Substitutions in a minibinder designed against a DUF6935 domain-containing protein

The target is a DUF6935 domain-containing protein.

Target sequence: MNLSEFKKLWDKLGTTEEGAIKCYIIGAIEYVNGNDDGEKMCAMTIPKNYLNKKGLLGPSEKYLLTHMKEQPDTPKSYLGGTPENDYAYSYDNDLVVLENKSQRGEKSSKLFIQSGGKDFPTPVRLRKNKHGYWKLFSTGSIATGVKETEDDDF

Starting binder sequence: MKKVKIEDMSKEELEDLIEEGRRALGAARIMAKEKTGNPNIPYNSEEVFKIFYKIIKKQFVVNIDEEEARKLRKLVLQ

Structure prediction before any mutation:
């Protein structure tokens, strides 16, 4: 996915909490798959004051993204990846949102999403900006590692 | 790259650094929980500090040493 295609996707999906989270995850997947534009994709989904003076990810967000590159199954686990399917994913998959654990407000929300590679749901805090886009104010839990792929050396 | 002392920073530079430090400390604690398996790990623990320092050192335009990073953590935690 190129940055122009991602921008169109962000314009459609970034108006909901789960759509904004999905866009961050897509940017993270692009990054771990070697697309350097993945950093810029993630940068669109977080608050501007988390960005550095060049408009790229600041130190904390960059650290989390590079951590995921060392464990690339982590972001894939939110879009269909599991240890059983070797973390096969699709951008057509929706996030699994645990609505009974989540809190949705008019301009501030805390969602819990399910990873296919973790036992516990992942919390994500968001706020809606004045243009109607939701921005991720917490991304650290998204970046925590997942279970290893199942052994298939039979 | 020259080492930078927090005491020599302008008010604006220091405020920016504290905000970056706050985010870095939050990220560091989440990663420390993962690494140690301790969900109640304190923000001021050495495990959290080690990751915090990696984030701060790797990111900076300026060279900040461990002593200055501990001062920054103290400012963030107050």
């Amino acid at each position: 996915m190129n940055l122009s295609e991602f921008k169109k996707l962000w314009d459609k999906l970034g108006t909901t909490e789960e759509g904004a989270i999905k866009c961050y995850i897509i940017g993270a997947i692009e990054y771990v798959n070697g697309n350097d534009d993945g950093e810029k994709m993630c940068a669109m989904t977080i608050p501007k004051n988390y960005l550095n003076k060049k408009g790229l990810l600041g130190p904390s967000e960059k650290y989390l993204l590079t951590h995921m590159k060392e464990q690339p199954d982590t972001p894939k686990s939110y879009l269909g990846g599991t240890p059983e399917n070797d973390y096969a994913y699709s951008y057509d998959n929706d996030l699994v949102v645990l609505e009974n654990k989540s809190q949705r407000g008019e301009k501030s929300s805390k969602l819990f999403i399910q990873s296919g590679g973790k036992d516990f749901p992942t919390p994500v805090r968001l706020r809606k900006n004045k243009h109607g886009y939701w921005k991720l104010f917490s991304t650290g839990s998204i970046a925590t590692g997942v279970k290893e792929t199942e052994d298939d050396d039979f | 790259m020259k080492k930078v002392k927090i005491e020599d920073m302008s008010k604006e530079e220091l405020e920016d650094l504290i905000e970056e430090g706050r985010r870095a400390l939050g990220a560091a604690r989440i990663m420390a929980k993962e690494k140690t398996g301790n969900p109640n790990i304190p923000y001021n623990s050495e495990e959290v500090f080690k990751i915090f320092y990696k984030i701060i050192k790797k990111q900076f335009v300026v060279n900040i040493d461990e002593e200055e990073a501990r001062k920054l953590r103290k400012l963030v935690l107050q």

All structures and all gains or losses in binding described here are computational predictions, and none has been checked by experiment.

The first mutant, Arg23→Lys in helix 1 of the binder, is predicted to be damaging. In the parent, which is the best design so far and here the starting one, Arg23 packs against target Tyr50 and donates a hydrogen bond to the backbone of target Asn49. With lysine, the model cannot place the binder on the target with confidence. The positive charge is conserved, so the loss probably reflects arginine's longer reach and its flat guanidinium group, which offers several hydrogen-bond donors.

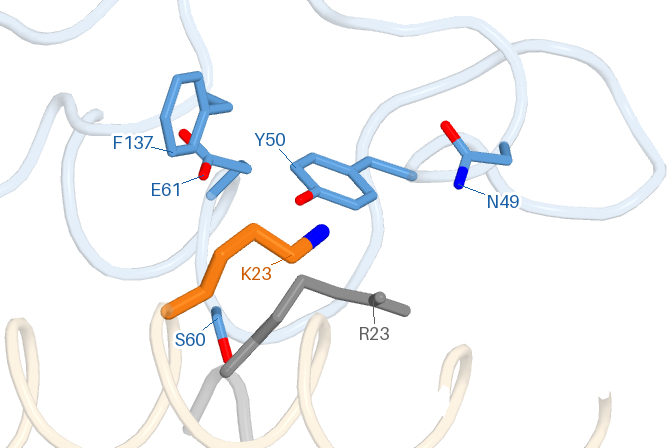
Arg23→Lys near target Asn49, Tyr50, Ser60 and Glu61, with the old side chain in gray, the new one in orange and target residues in blue. Throughout, dashed lines are the polar contacts of just the one model drawn; some don't hold up in repeat predictions, and the text doesn't count them.

Combining Arg23→His with Glu34→Ala, both in helix 1, is computed to be unfavorable. Glu34 of the parent forms hydrogen bonds with target His67 and the backbone of target Gly145, and rests against Thr144. The side chain of alanine can make neither bond, and histidine is much shorter than the arginine it replaces. No reliable complex emerges, and the cost cannot be divided between the two substitutions.

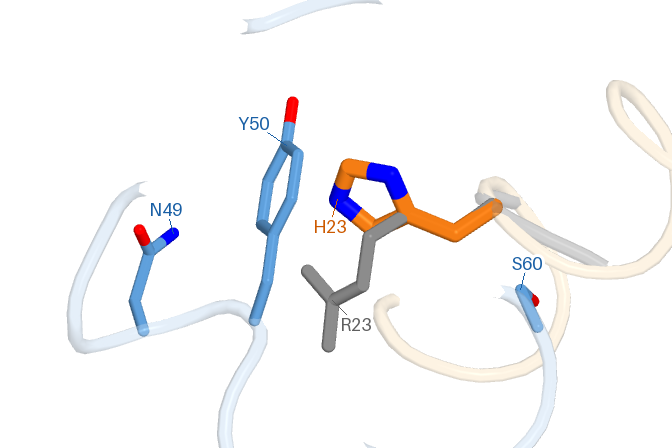
Arg23→His overlaid on the parent's pose, with target Asn49, Tyr50 and Ser60.

Met31→His is predicted to be damaging. This helix 1 methionine lies against a broad patch of the target formed by Tyr63, Leu64, His67, Ala143 and Thr144. The mutant has no dependable bound position. A rigid, polar imidazole is plausibly a poor match for a patch that offers mainly nonpolar packing.

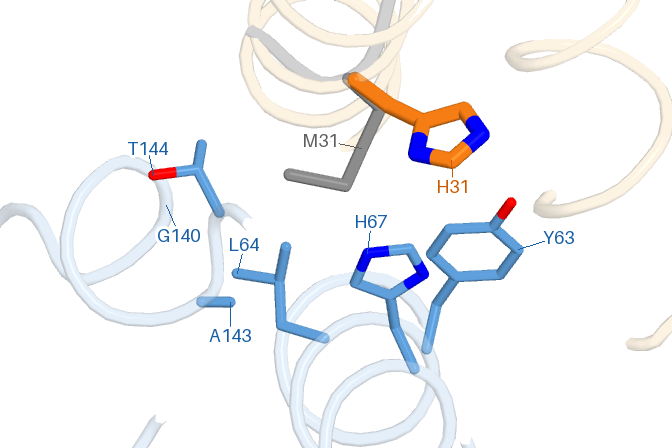
Met31→His overlaid on the parent's pose, with target Tyr63, Leu64, His67, Gly140, Ala143 and Thr144.

The double mutant Ala27→Trp and Glu34→Gln is also computed to be unfavorable. The methyl group of binder Ala27 sits against target Leu64, where a bulky indole may not fit. Glutamine keeps the length of Glu34 but loses its charge and trades one acceptor oxygen for a donor, which could weaken the bonds to target His67 and Gly145. The docking becomes uncertain, and either substitution could be responsible.

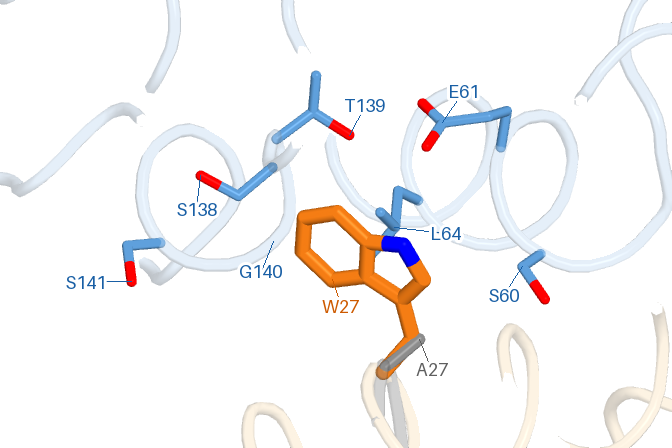
Ala27→Trp overlaid on the parent's pose, with target Ser60, Glu61, Leu64 and Ser138 to Ser141.

In helix 2, Ile51→Leu is predicted to be damaging. Binder Ile51 packs against the ring of target Tyr63, and its isomer leucine yields no convincing complex. Size and hydrophobicity are essentially unchanged, so the position of the branch may matter, either against the tyrosine or within the binder. The contacts do not settle this.

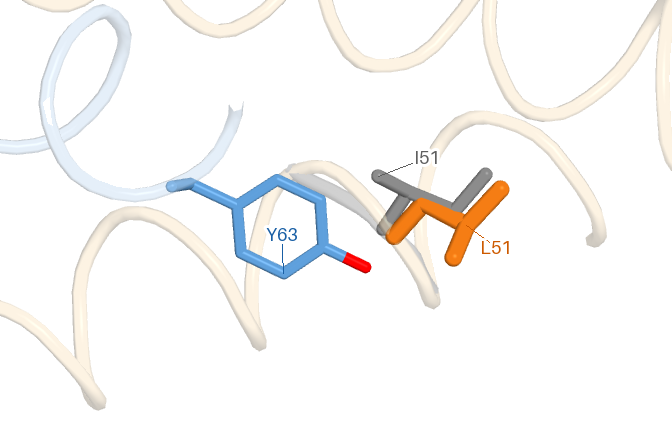
Ile51→Leu beside target Tyr63.

For Ala27→Gln together with Ile55→Met, the computed effect is unfavorable. The first puts a longer, polar side chain where alanine meets target Leu64. The second, in helix 2, replaces a branched residue lying against target Pro59 and Tyr63 with a more flexible one. The binder's position is again unresolved. Crowding at position 27 would fit both this mutant and the tryptophan one, although each carries a second substitution.

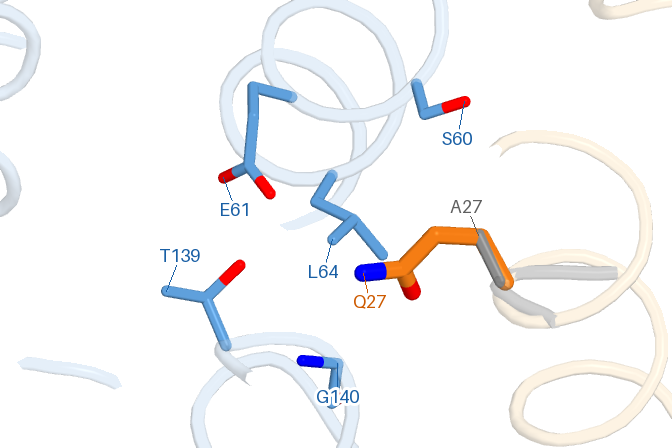
Ala27→Gln overlaid on the parent's pose, with target Ser60, Glu61, Leu64, Thr139 and Gly140.

Glu34→Gly alone is predicted to be damaging. Removing the side chain takes away the group that links target His67 to the Gly145 backbone and covers Thr144, and the model finds no trustworthy binding mode. This mutant shows that position 34 matters by itself, though glycine may also loosen helix 1.

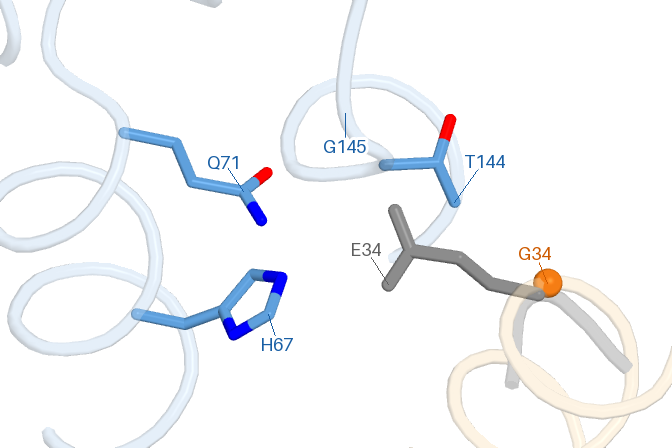
Glu34→Gly overlaid on the parent's pose, with target His67, Gln71, Thr144 and Gly145.

Arg23→Pro is computed to be unfavorable and leaves the complex poorly defined. Proline cannot reproduce arginine's hydrogen bond to target Asn49 and offers little reach toward Tyr50. It also lacks the backbone NH that a helix relies on, so distortion of helix 1 may add to the loss.

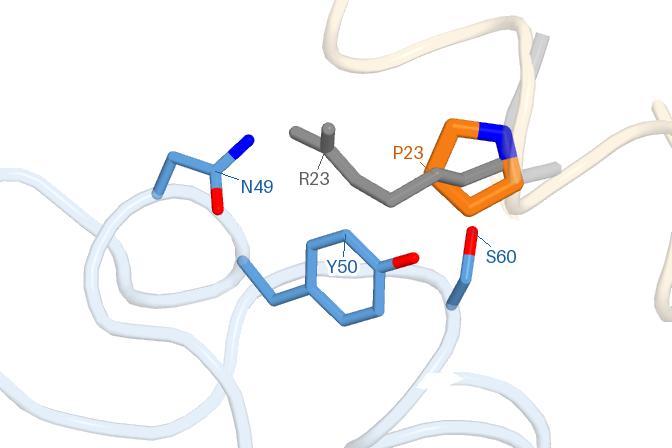
Arg23→Pro overlaid on the parent's pose, with target Asn49, Tyr50 and Ser60.

Met31→Leu is predicted to be advantageous, and this mutant becomes the parent. Leucine retains the packing against target Tyr63, Leu64 and His67 but gives up methionine's contacts with Ala143 and Thr144. Elsewhere, binder Arg23 gains a salt bridge to target Glu61, while binder Ile51 loses its contact with Tyr63. Taken with the histidine mutant, this suggests that the patch prefers an aliphatic side chain and that fit matters more than breadth of contact. Leucine has less flexibility to lose on binding than methionine, and the new salt bridge may contribute as well.

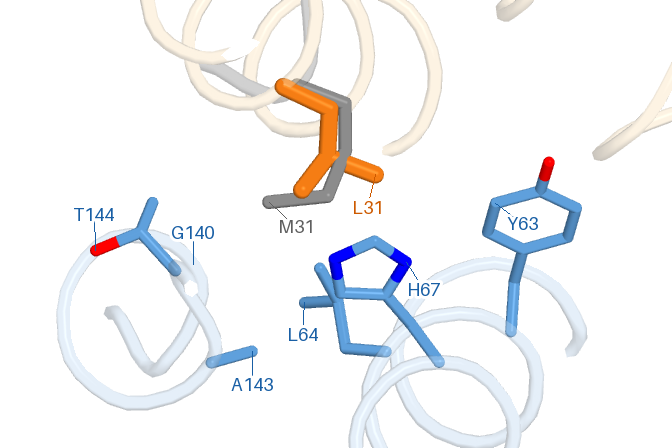
Met31→Leu with target Tyr63, Leu64, His67, Gly140, Ala143 and Thr144.

On the Leu31 parent, Glu34→Lys is predicted to be severely damaging. The substitution reverses the charge and puts a hydrogen-bond donor where a carboxylate engaged target His67 and the Gly145 backbone. No credible bound arrangement remains. All the mutants at this position are consistent with a need for an acidic acceptor reaching toward the target's Thr144 and Gly145 loop.

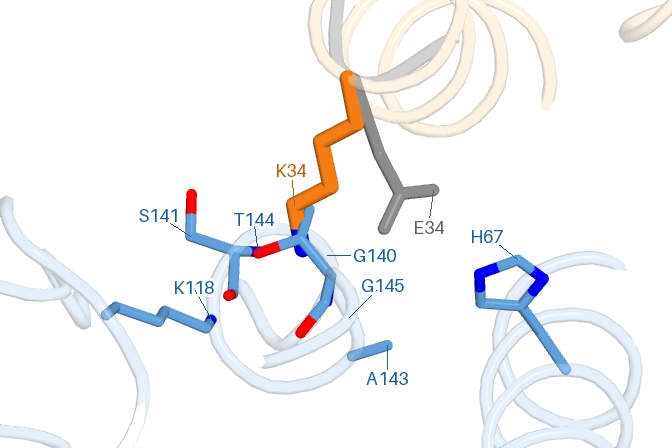
Glu34→Lys overlaid on the parent's pose, with target His67, Lys118, Gly140, Ser141 and Ala143 to Gly145.

The paired loop substitutions Asp8→Asn and Phe60→Glu are computed to be highly favorable, and both pass into the new parent. Neither binder position makes a persistent contact with the target before or after, so direct contacts do not explain the gain. Glu60 lies in the neighborhood of target Lys53, which raises the possibility of a longer-range attraction, and an effect on the binder's own fold is also possible. Neither substitution is tested alone, so the credit belongs to the pair.

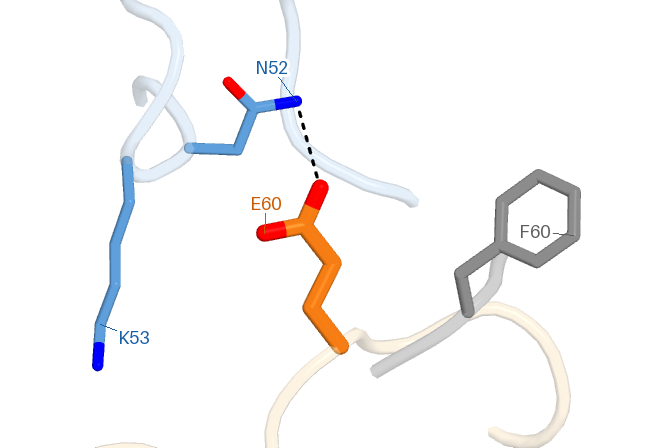
Phe60→Glu, with the old binder overlaid on the new pose, near target Asn52 and Lys53.

Arg23→Asn is predicted to be strongly damaging. In the current parent, Arg23 lies against target Tyr50 and pairs with target Glu61. Asparagine is neutral and short, so it cannot form the salt bridge and presumably covers less of the tyrosine. As with every other replacement of this arginine, the binder cannot be reliably positioned.

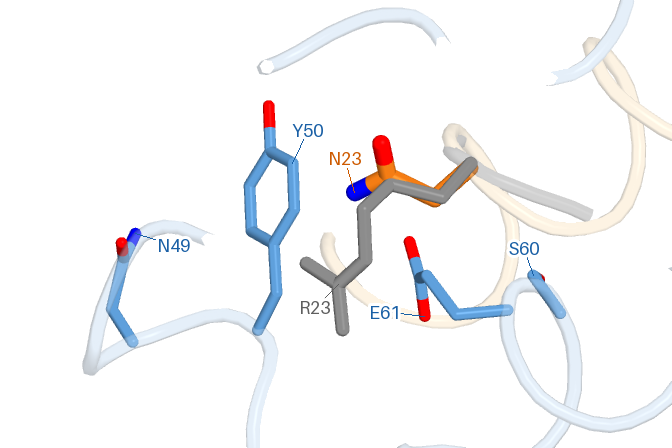
Arg23→Asn overlaid on the parent's pose, with target Asn49, Tyr50, Ser60 and Glu61.

Near the binder's N terminus, Lys2→Arg is computed to be favorable and is carried forward. Neither side chain touches the target consistently from this loop, and the charge is the same. The interface contacts offer no explanation for the improvement.

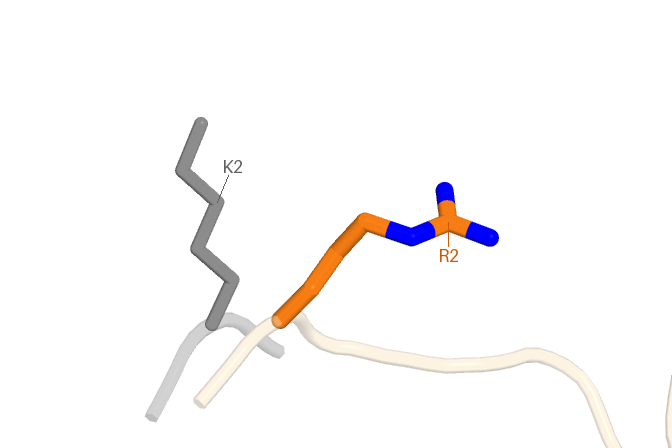
Lys2→Arg, with no target residue close enough to be drawn.

Lys54→Asp in helix 2 is predicted to be damaging. Binder Lys54 only grazes target Tyr63, whereas aspartate both packs against it and forms a hydrogen bond with it. The added contacts therefore do not account for the outcome. Aspartate is a poorer helix former than lysine, and partly burying its charge may cost more than the hydrogen bond returns.

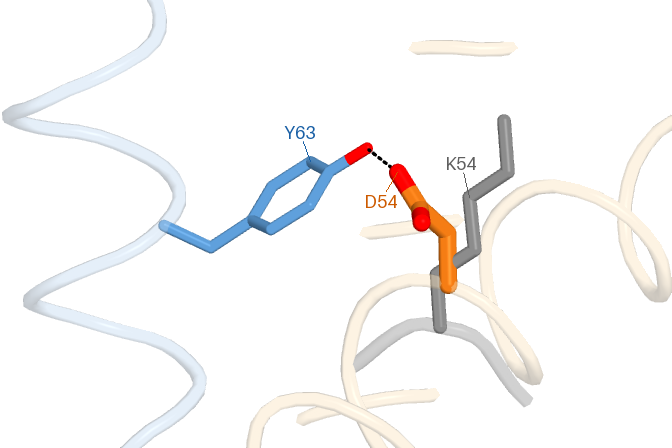
Lys54→Asp beside target Tyr63.

Tyr43→Ala, in the loop between helices 1 and 2, is computed to be highly unfavorable. Neither the tyrosine nor the alanine has a lasting contact with the target, so the cause is probably indirect. One possibility is that the aromatic ring supports the binder's fold and helps keep the two contacting helices in place.

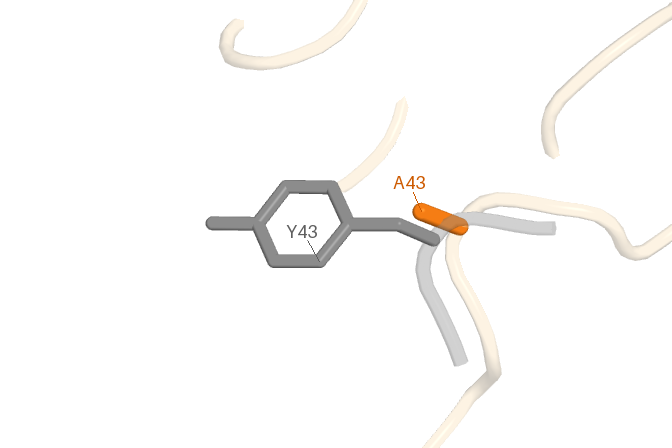
Tyr43→Ala, with no target residue close enough to be drawn.

The loop substitution Gln59→Met is predicted to be damaging. Binder Gln59 makes only a glancing contact with target Pro59, and methionine packs against that proline more fully. The closer contact brings no net benefit, perhaps because a polar side chain better suits this position at the margin of the interface. The parent is retained.

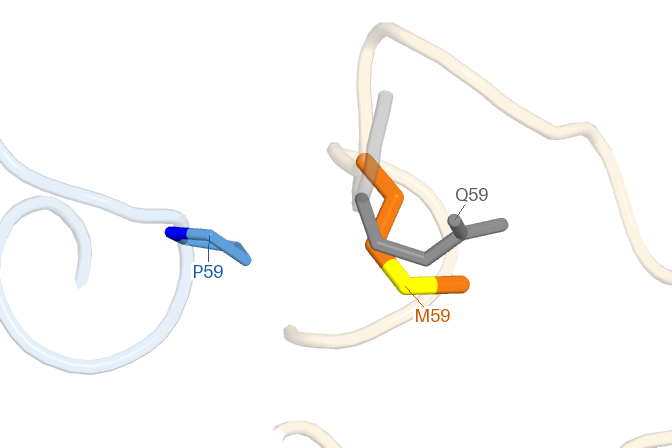
Binder Gln59→Met beside target Pro59.

The best design overall carries Lys2→Arg, Asp8→Asn, Met31→Leu and Phe60→Glu. Its predicted binding is much better than that of the starting design, and its interface is modelled with confidence. Of the substituted residues, only Leu31 is in steady contact with the target, and binder Ile51 once more rests against target Tyr63.

Final binder sequence: MRKVKIENMSKEELEDLIEEGRRALGAARILAKEKTGNPNIPYNSEEVFKIFYKIIKKQEVVNIDEEEARKLRKLVLQ

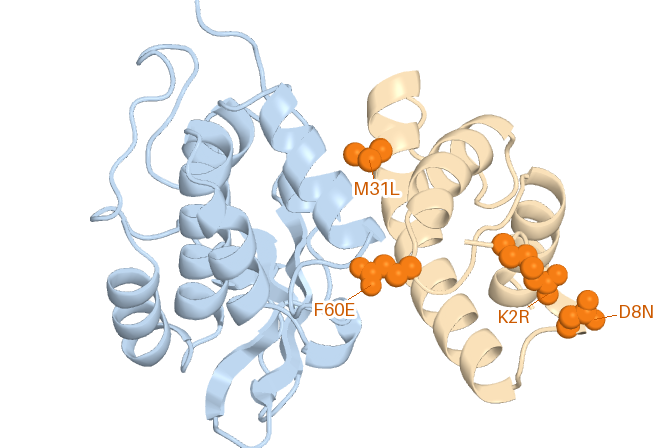
The whole final complex, with the target in pale blue, the binder in pale orange and the side chains that differ from the start as orange spheres.

For this target, the predictions favor a helix that presents a nonpolar center between two charged anchors. At one end, binder position 23 calls for arginine, which lies against target Tyr50 and pairs with Glu61. At the other, position 34 calls for glutamate, which bonds to target His67 and the Gly145 backbone. Between them, leucine is the best residue tried at position 31, against target Tyr63, Leu64 and His67. A small side chain appears to suit position 27, next to Leu64, although that evidence comes only from double mutants.

Helix 2 completes the nonpolar face, with Ile51 and Ile55 against target Tyr63 and Ile55 also reaching Pro59 and Ser60. Isoleucine is preferred over leucine at position 51, while position 55 is not tested alone. Binder Glu20, Ala24 and Ile30 meet target Pro59, Ser60 and Gly140 respectively, Ala24 through a backbone hydrogen bond, but their preferences are untested.

The predictions argue against replacing either charged anchor, even with lysine for arginine, and against histidine at position 31. They also disfavor aspartate at 54 and methionine at 59, despite the contacts these add. Away from direct contact, they favor keeping Tyr43 and adopting Arg2 and the Asn8 and Glu60 pair.